# Mutating an antibody Fv against a HicB-like antitoxin

The target is a protein from Chloroflexota containing a HicB-like antitoxin domain, of the kind found in bacterial toxin-antitoxin systems.

Target sequence: MNPKHYSMLIQWDPRDNIYVVTIPELAGCRTHGDTYEEAIKNALEVIELWIEDAQKAGEPIPQPTFAA

Starting Fv: VH: QVQLVQSGGEVKKPGASVKVSCKASGYTFKHLAISWVRQAPGQGLEWMGWIDVQSGDTNYEQKFQGRVTMTTDTSTGTAYMELRSLTSDDTAVYYCARSVSPASERYTDLLFNVWGQGTTVTVSS VL: DIQLTQSPDSLAVSLGERATINCKSSQSLYHENLNDNELAWYQQKPGQPPKLLIYWGSNRYSGVPDRFSGSGSGTDFTLTISSLQAEDVAVYYCQQSYSSTLTFGGGTKVDIK

In silico complex, binder last:
Amino acid sequence: MNPKHYSMLIQWDPRDNIYVVTIPELAGCRTHGDTYEEAIKNALEVIELWIEDAQKAGEPIPQPTFAA
Amino acid sequence: QVQLVQSGGEVKKPGASVKVSCKASGYTFKHLAISWVRQAPGQGLEWMGWIDVQSGDTNYEQKFQGRVTMTTDTSTGTAYMELRSLTSDDTAVYYCARSVSPASERYTDLLFNVWGQGTTVTVSS
Amino acid sequence: DIQLTQSPDSLAVSLGERATINCKSSQSLYHENLNDNELAWYQQKPGQPPKLLIYWGSNRYSGVPDRFSGSGSGTDFTLTISSLQAEDVAVYYCQQSYSSTLTFGGGTKVDIK
Repeated sequence: MNPKHYSMLIQWDPRDNIYVVTIPELAGCRTHGDTYEEAIKNALEVIELWIEDAQKAGEPIPQPTFAA
Repeated sequence: QVQLVQSGGEVKKPGASVKVSCKASGYTFKHLAISWVRQAPGQGLEWMGWIDVQSGDTNYEQKFQGRVTMTTDTSTGTAYMELRSLTSDDTAVYYCARSVSPASERYTDLLFNVWGQGTTVTVSS
Repeated sequence: DIQLTQSPDSLAVSLGERATINCKSSQSLYHENLNDNELAWYQQKPGQPPKLLIYWGSNRYSGVPDRFSGSGSGTDFTLTISSLQAEDVAVYYCQQSYSSTLTFGGGTKVDIK
């Protein structure tokens, strides 16, 4: 599964002055970064680990989806 | 399987220290945070702090500040928690738990999706 | 520190009946910029580590049966087991991650009546 096929919702959080990335297809999958680019890099890493967790647990891996 | 395998139970005297290990198995140990949570007999869960594996940053609950040290060894995929100056009040099961995401002082939304089996520490005279 | 108060401390429910567990926070857990509540629910069966059930107030984690649901917002949260099963005998904890000092509720023991 290519991590770059999953959706990313990137939001500026002025409370904490960080970029937060939520991956809506993957349960609880969220990370952050100081820059837009760092947040995306971190998101790709957590997607890989989320998928690895699911594979090792024998759980279904959600398919990437398009927003309607 | 993704697992956190903890070191065996320990019996300590008051004033000693304990160092509990938590070895990651089945995943790459460098991108997430490890929390330590303890549970005294018959009691609830008490968060002690976290360490971010990538940065080495830590955040300790104030009660443990000065008595606890959390570290990681990325070459062996192991996290450690050392608690010093033990008293009988420190008798508990100590869990390590991995979050879904990395942690920092500014990002604390941690969800603990993988837990170790627990390490019983008994402090008695 | 954010205090989480769970009620009741224990409850007994007949098999197949609804169990309702409450968690009240000393402060709002709503993150308005992310539009979610930073509260999770865990199940701990005897002799086992906790297991994540619900994240961000109302979302079921992967592999959690649909009889478990979370609801509420701000300071008042509820975990509901719509039809209690024998394997649901456990202690349930809420946990907040709104502040940098994470805290758990005191736990609610669920037994079969």

The site spans strands bearing I18, V20 and R30, loops containing R15 and G28, and a helical face where L49 lies among acidic residues. Antibody residues carry a VH or VL prefix and are numbered sequentially along each chain; unprefixed residues belong to the target. All structures and binding effects described here are computed, not measured. Each round mutates the incumbent, the best design so far, and is compared with it.

## Round 1: VL D36E + VL Y61G

VL D36E + VL Y61G ranks lower, so the starting Fv remains the incumbent. In CDR-L1, glutamate preserves the aspartate's salt bridge to R30. In CDR-L2, glycine gives up the tyrosine's packing against A27. That lost contact is the more visible cost, although the pairing prevents a firm assignment.

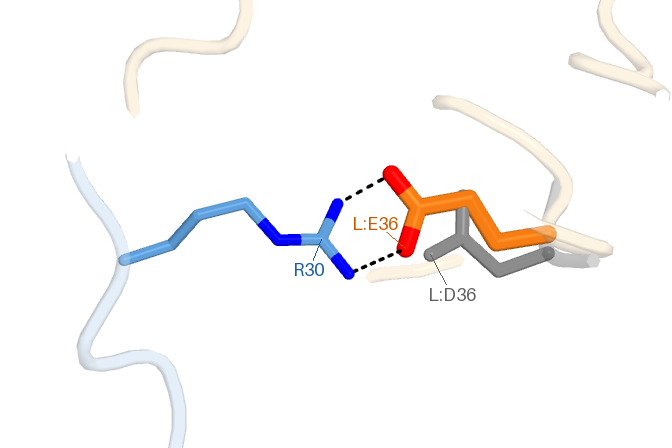
VL D36E beside R30, with the old side chain gray, the new one orange and target residues blue. The close-ups each come from a single predicted structure, whose polar contacts are dashed; the text follows the consensus of the predictions, so the two can differ.

## Round 2: VH Y107T + VL W56M

VH Y107T + VL W56M is predicted to be severely damaging and is discarded. The CDR-H3 tyrosine lies across I18, R30, T31 and H32, whereas threonine reaches only H32. The CDR-L2 tryptophan covers T22, G28 and R30, whereas methionine keeps only R30. Removing both broad rings probably leaves too much of the strand surface uncovered.

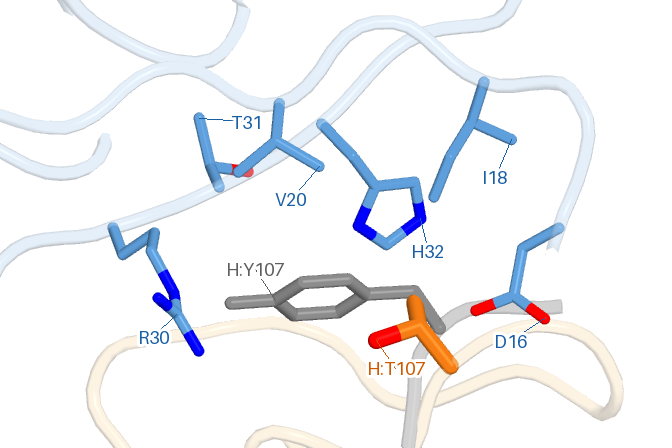
VH Y107T with target D16, I18, V20, R30, T31 and H32.

## Round 3: VH R98G + VL D36Y

VH R98G + VL D36Y ranks far lower and is dropped. The original side chains form salt bridges, VH R98 with D53 and VL D36 with R30, and neither replacement is charged. The variant cannot be placed reliably on the target, so its contacts are unknown.

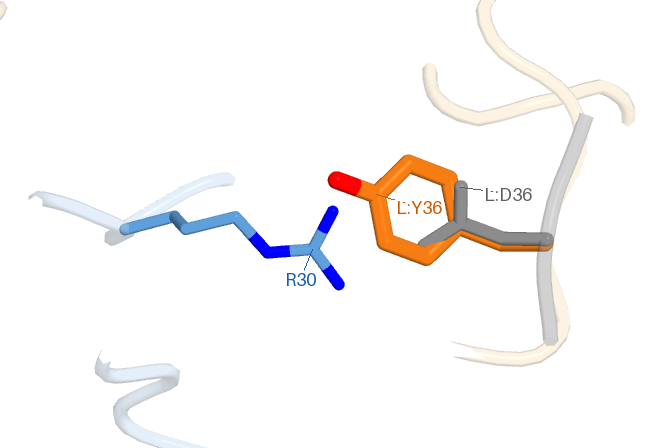
VL D36Y near R30, with the variant superimposed on the earlier pose.

## Round 4: VL Y55F + VL Y98N

VL Y55F + VL Y98N is predicted to be tolerated, but without a gain the incumbent stays. At framework position VL 55, phenylalanine still rests on A27 and G28 but lacks the hydroxyl that bonds to the G28 backbone. That bond appears dispensable. In CDR-L3, both tyrosine and asparagine only graze R15.

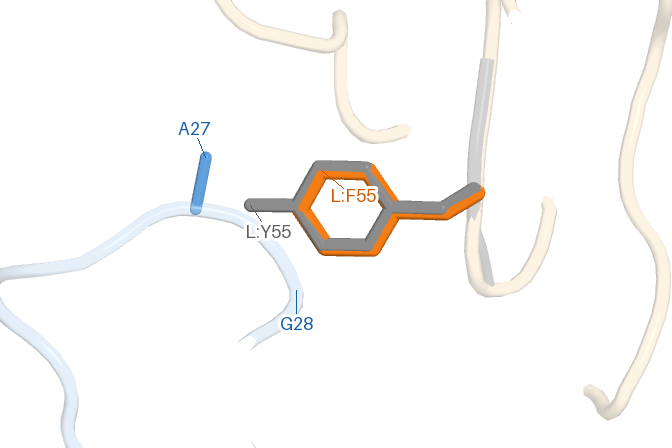
VL Y55F beside target A27 and G28.

## Round 5: VH A103Y + VL Y61R

With VH A103Y + VL Y61R, the design ranks lower and is set aside. Alanine hardly reaches H32, while tyrosine packs against H32 and N42 and adds a backbone hydrogen bond with H32. The arginine trades packing on A27 for a salt bridge to E59. Meanwhile VH R106 loses its hold on N17 and I18, so the new contacts may come at the expense of existing ones.

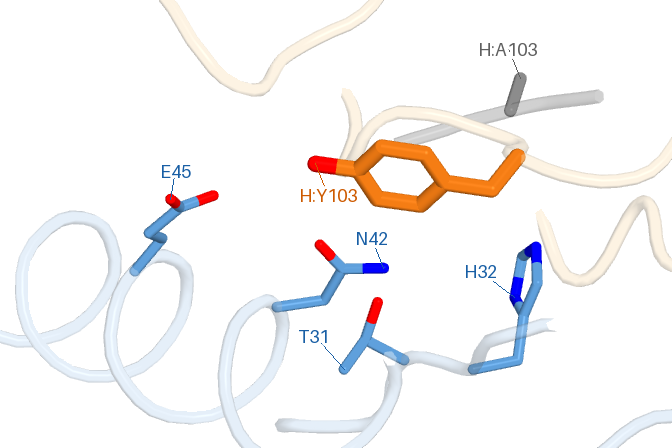
VH A103Y with target T31, H32, N42 and E45, the old binder superimposed on the new pose.

## Round 6: VH S101Q + VL L34T

VH S101Q + VL L34T is predicted to be damaging and is not kept. Glutamine packs against R30, which serine only brushes. The CDR-L1 leucine touches Q11 and V20, but the shorter, more polar threonine contacts R30 instead. Extra packing around the arginine may be poor compensation for losing leucine's nonpolar contact with V20.

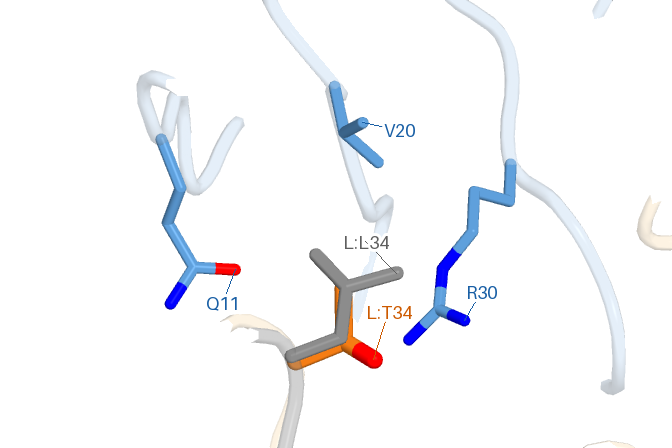
VL L34T with target Q11, V20 and R30.

## Round 7: VH S104A + VH Y107P

VH S104A + VH Y107P ranks level with the incumbent, which stays. Alanine loses the serine's hydrogen bond to H32, proline loses the tyrosine's packing, and VH R106 releases N17 and D34. VL E38 gains a salt bridge to R30, but the contacts do not readily explain so little change. The tyrosine appears replaceable, which casts suspicion on VL W56M in round 2.

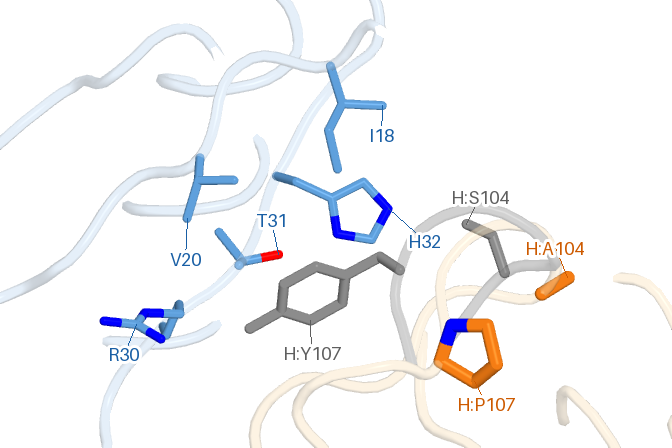
VH Y107P + VH S104A with target I18, V20, R30, T31 and H32.

## Round 8: VH V100I + VH S104T

VH V100I + VH S104T ranks higher and becomes the incumbent. Valine sits just short of G28, C29 and W50; isoleucine, one carbon larger, packs against G28 and C29. Threonine gives up the serine's hydrogen bond and only skims H32. Elsewhere, VH R98 settles against L49 and VH R106 bonds to the D16 backbone. Better nonpolar filling is a plausible explanation, but neither mutation is tested alone.

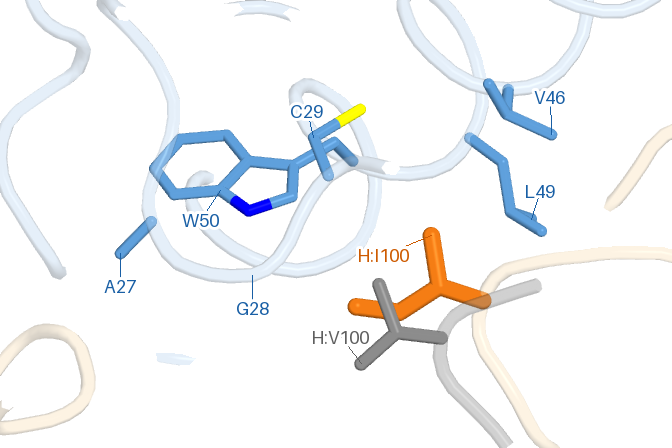
VH V100I with target A27, G28, C29, V46, L49 and W50.

## Round 9: VH S101L + VL L34F

VH S101L + VL L34F ranks far lower and is rejected. At VH 101, contact shifts from T31 to C29 and R30. At VL 34, phenylalanine adds Q11 and D13 to the leucine's current partners, V20 and R30. VH Y107 loses T31, and VH Y27 loses L49. The larger side chains may crowd the strands and disturb the fit elsewhere.

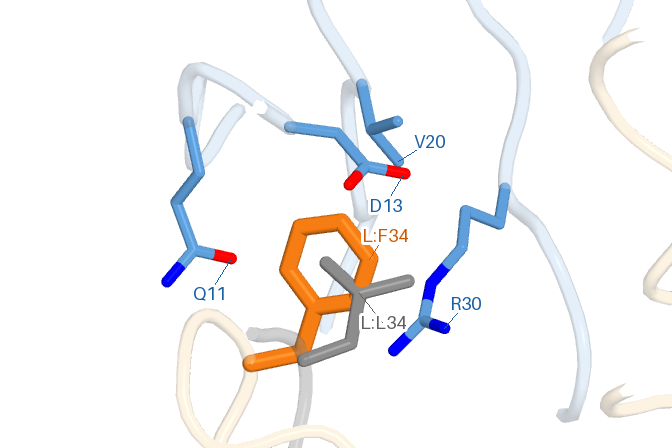
VL L34F with target Q11, D13, V20 and R30.

## Round 10: VH D52N + VL N33H

VH D52N + VL N33H is predicted to be advantageous, and both mutations are carried forward. Histidine keeps the asparagine's packing on P14 and adds a backbone hydrogen bond with Q11. VH 52, in CDR-H2, makes no lasting contact either way, though removing a negative charge could help against an acidic target. VH I100 also gains packing on W50, and VH T104 on H32.

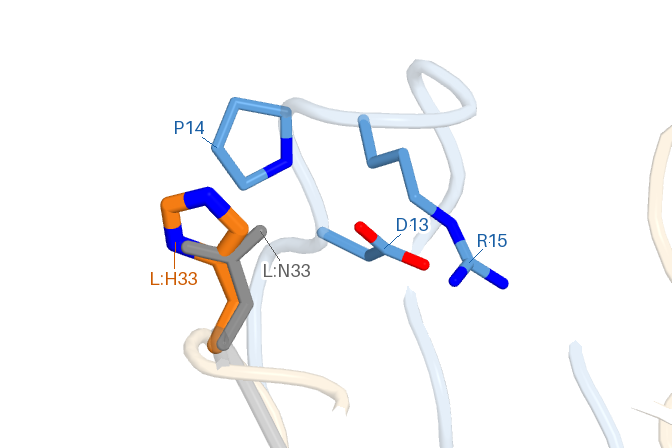
VL N33H with target D13, P14 and R15.

## Round 11: VH R98G + VL R60F

VH R98G + VL R60F is predicted to be severely damaging, and the incumbent stands. VL 60 scarcely meets A27 as either residue. VH R98, however, lays its aliphatic stem on L49 and pairs its charge with D53, and glycine does neither. VH Y27 also loses L49, E52 and D53. The arginine therefore seems to anchor the antibody on the helix.

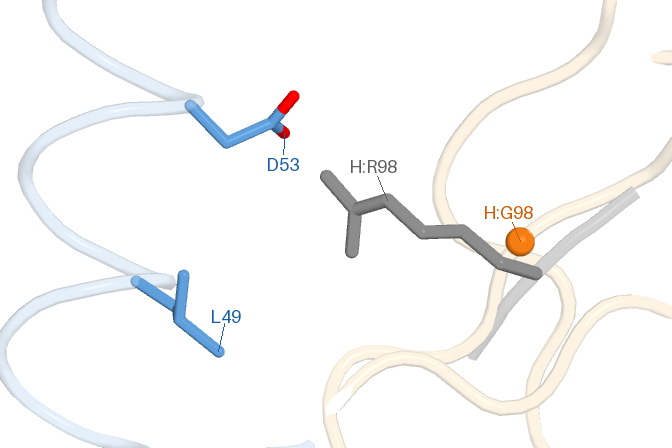
VH R98G with target L49 and D53.

## Round 12: VH R98D + VL H33Y

The pair VH R98D + VL H33Y ranks lower and is not retained. Tyrosine preserves the histidine's contacts with Q11 and P14 and adds R15. Aspartate loses L49 and D53, and its charge is ill suited to the acidic helix. Loss of the arginine is again the likelier cause.

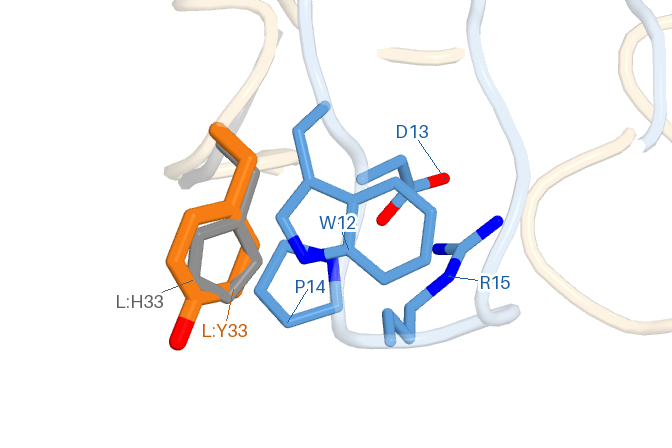
VL H33Y with target W12, D13, P14 and R15.

## Round 13: VH T104S + VL L34N

VH T104S + VL L34N ranks lower, leaving the incumbent in place. Threonine now both packs against H32 and hydrogen bonds to it; serine keeps only the bond. Asparagine abandons the leucine's Q11 and V20 for R30, echoing round 6. Both mutations remove nonpolar contact, and either could contribute.

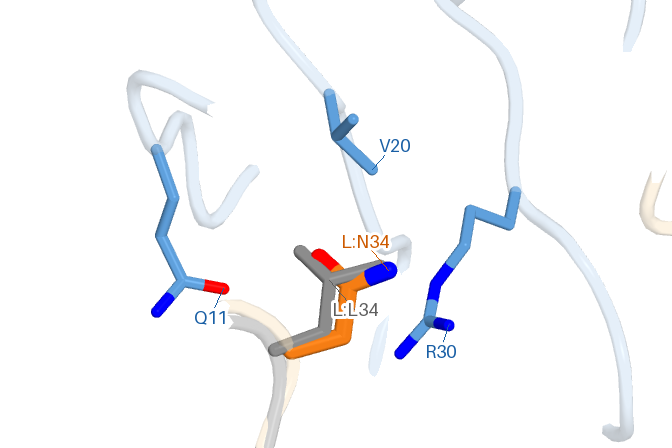
VL L34N with target Q11, V20 and R30.

## Round 14: VH I100S + VH Y107W

VH I100S + VH Y107W is predicted to be damaging and goes no further. Small, polar serine cannot reproduce the isoleucine's packing on G28, C29 and W50. Tryptophan covers much the same surface as tyrosine, exchanging T31 for V20. The vacated nonpolar patch is the more obvious liability.

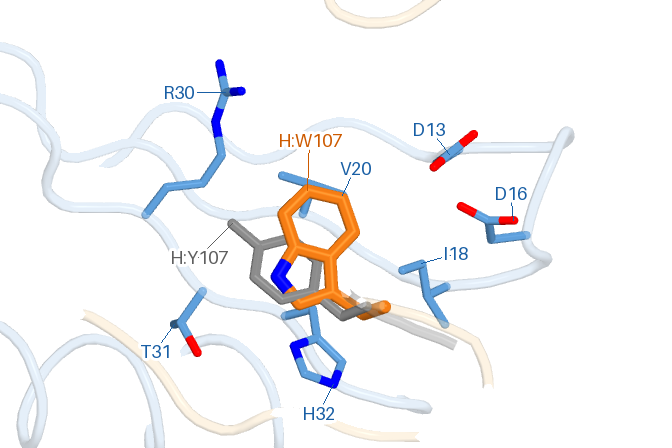
VH Y107W with target D13, D16, I18, V20, R30, T31 and H32.

## Round 15: VH L32E + VL Y55L

VH L32E + VL Y55L is predicted to be tolerated, without displacing the incumbent. In CDR-H1, glutamate loses the leucine's contact with L49, apparently a minor one. VL L55 packs against A27 and G28 without the tyrosine's hydrogen bond, suggesting that an aromatic ring is unnecessary too.

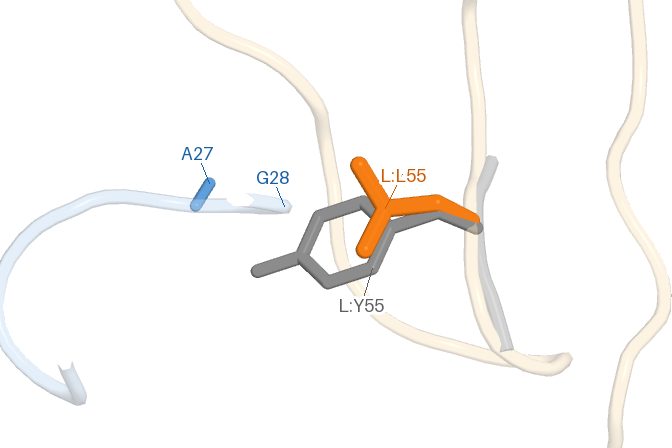
VL Y55L beside target A27 and G28.

## Round 16: VL E38R + VL Y55S

VL E38R + VL Y55S ranks about the same, so neither mutation is adopted. Arginine replaces a salt bridge to R15 with a positive charge near both R15 and R30, and serine loses nearly all the tyrosine's contact with A27 and G28. VL Y98 gains a backbone hydrogen bond with R15, but the contacts leave this tolerance largely unexplained.

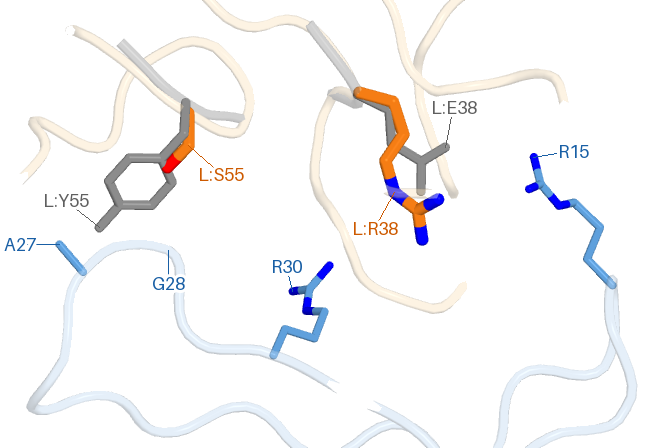
VL E38R + VL Y55S with target R15, A27, G28 and R30.

## Round 17: VH I100V + VL H31R

VH I100V + VL H31R leaves the ranking essentially unchanged, and the incumbent holds. Valine here reaches G28, C29 and W50 just as isoleucine does, which cautions against crediting round 8 to isoleucine alone. Arginine turns the histidine's hydrogen bond with D13 into a salt bridge but brings like charge close to R15, effects that may cancel.

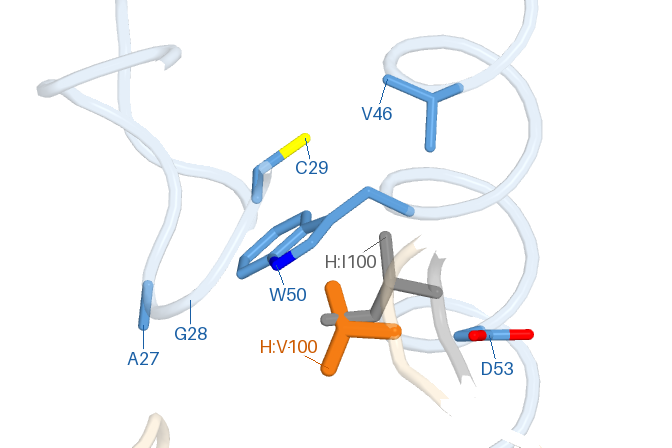
VH I100V with target A27, G28, C29, V46, W50 and D53.

## Round 18: VH D109L + VL D36T

VH D109L + VL D36T ranks higher and becomes the incumbent. Both aspartates form salt bridges to R30; in their place, leucine packs against it and threonine hydrogen bonds to it. VL E38 takes over the charge pairing, and VH Y107 switches from packing to hydrogen bonding with R30. Burying carboxylates costs hydration, so a mixed environment may suit this arginine better than an acidic cluster.

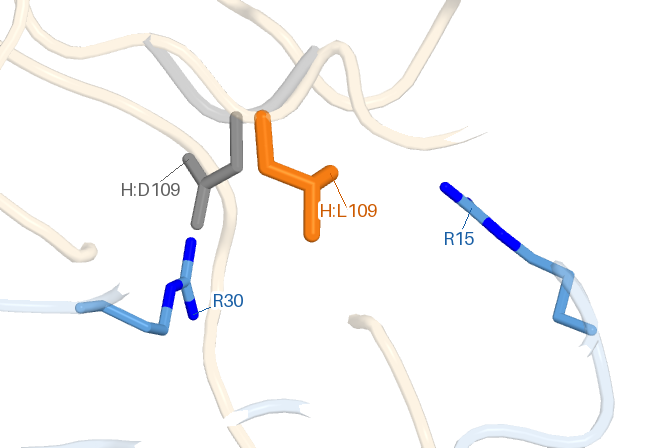
VH D109L with target R15 and R30.

## The resulting design

The round 18 design is the best overall. It carries VH D52N + V100I + S104T + D109L and VL N33H + D36T, ranks far higher than the start, and has a confidently predicted interface.

Final Fv: VH: QVQLVQSGGEVKKPGASVKVSCKASGYTFKHLAISWVRQAPGQGLEWMGWINVQSGDTNYEQKFQGRVTMTTDTSTGTAYMELRSLTSDDTAVYYCARSISPATERYTLLLFNVWGQGTTVTVSS VL: DIQLTQSPDSLAVSLGERATINCKSSQSLYHEHLNTNELAWYQQKPGQPPKLLIYWGSNRYSGVPDRFSGSGSGTDFTLTISSLQAEDVAVYYCQQSYSSTLTFGGGTKVDIK

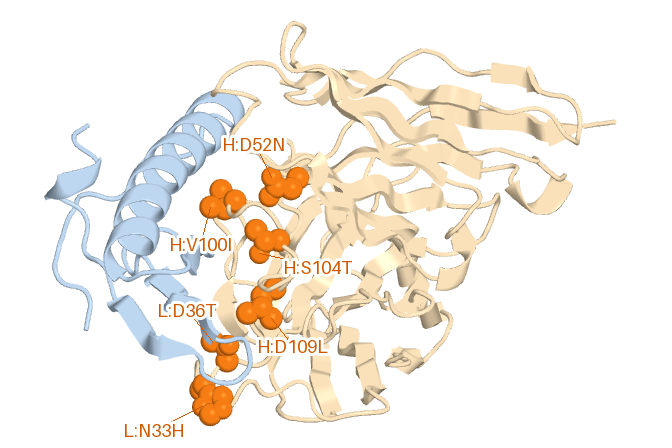
The final complex, with the target pale blue, the Fv pale orange and mutated side chains as orange spheres.

## What the predictions favor

Because the mutations come in pairs, preferences at single positions are inferences. On the helix, the predictions favor arginine at VH 98, spanning L49 and D53, and a branched nonpolar residue at VH 100, near W50. On the strands, they favor leucine at VL 34 against V20 and a broad ring at VL 56 over T22, G28 and R30. Around R30, the best design combines VH L109 for packing, VL T36 and VH Y107 for hydrogen bonds, and VL E38 for charge. At the edges it uses VH T104 on H32, VL H33 on P14 and VL Y61 on A27, with neutral VH N52 making no steady contact.

VL 55 accepts varied side chains, and VH 32 and VL 38 also appear permissive. The changes to avoid are removing VH R98 or the rings at VL 56 and VL 61, making VH 100 small and polar, enlarging VH 101 or VH 103, and giving VL 34 a polar or bulky aromatic side chain.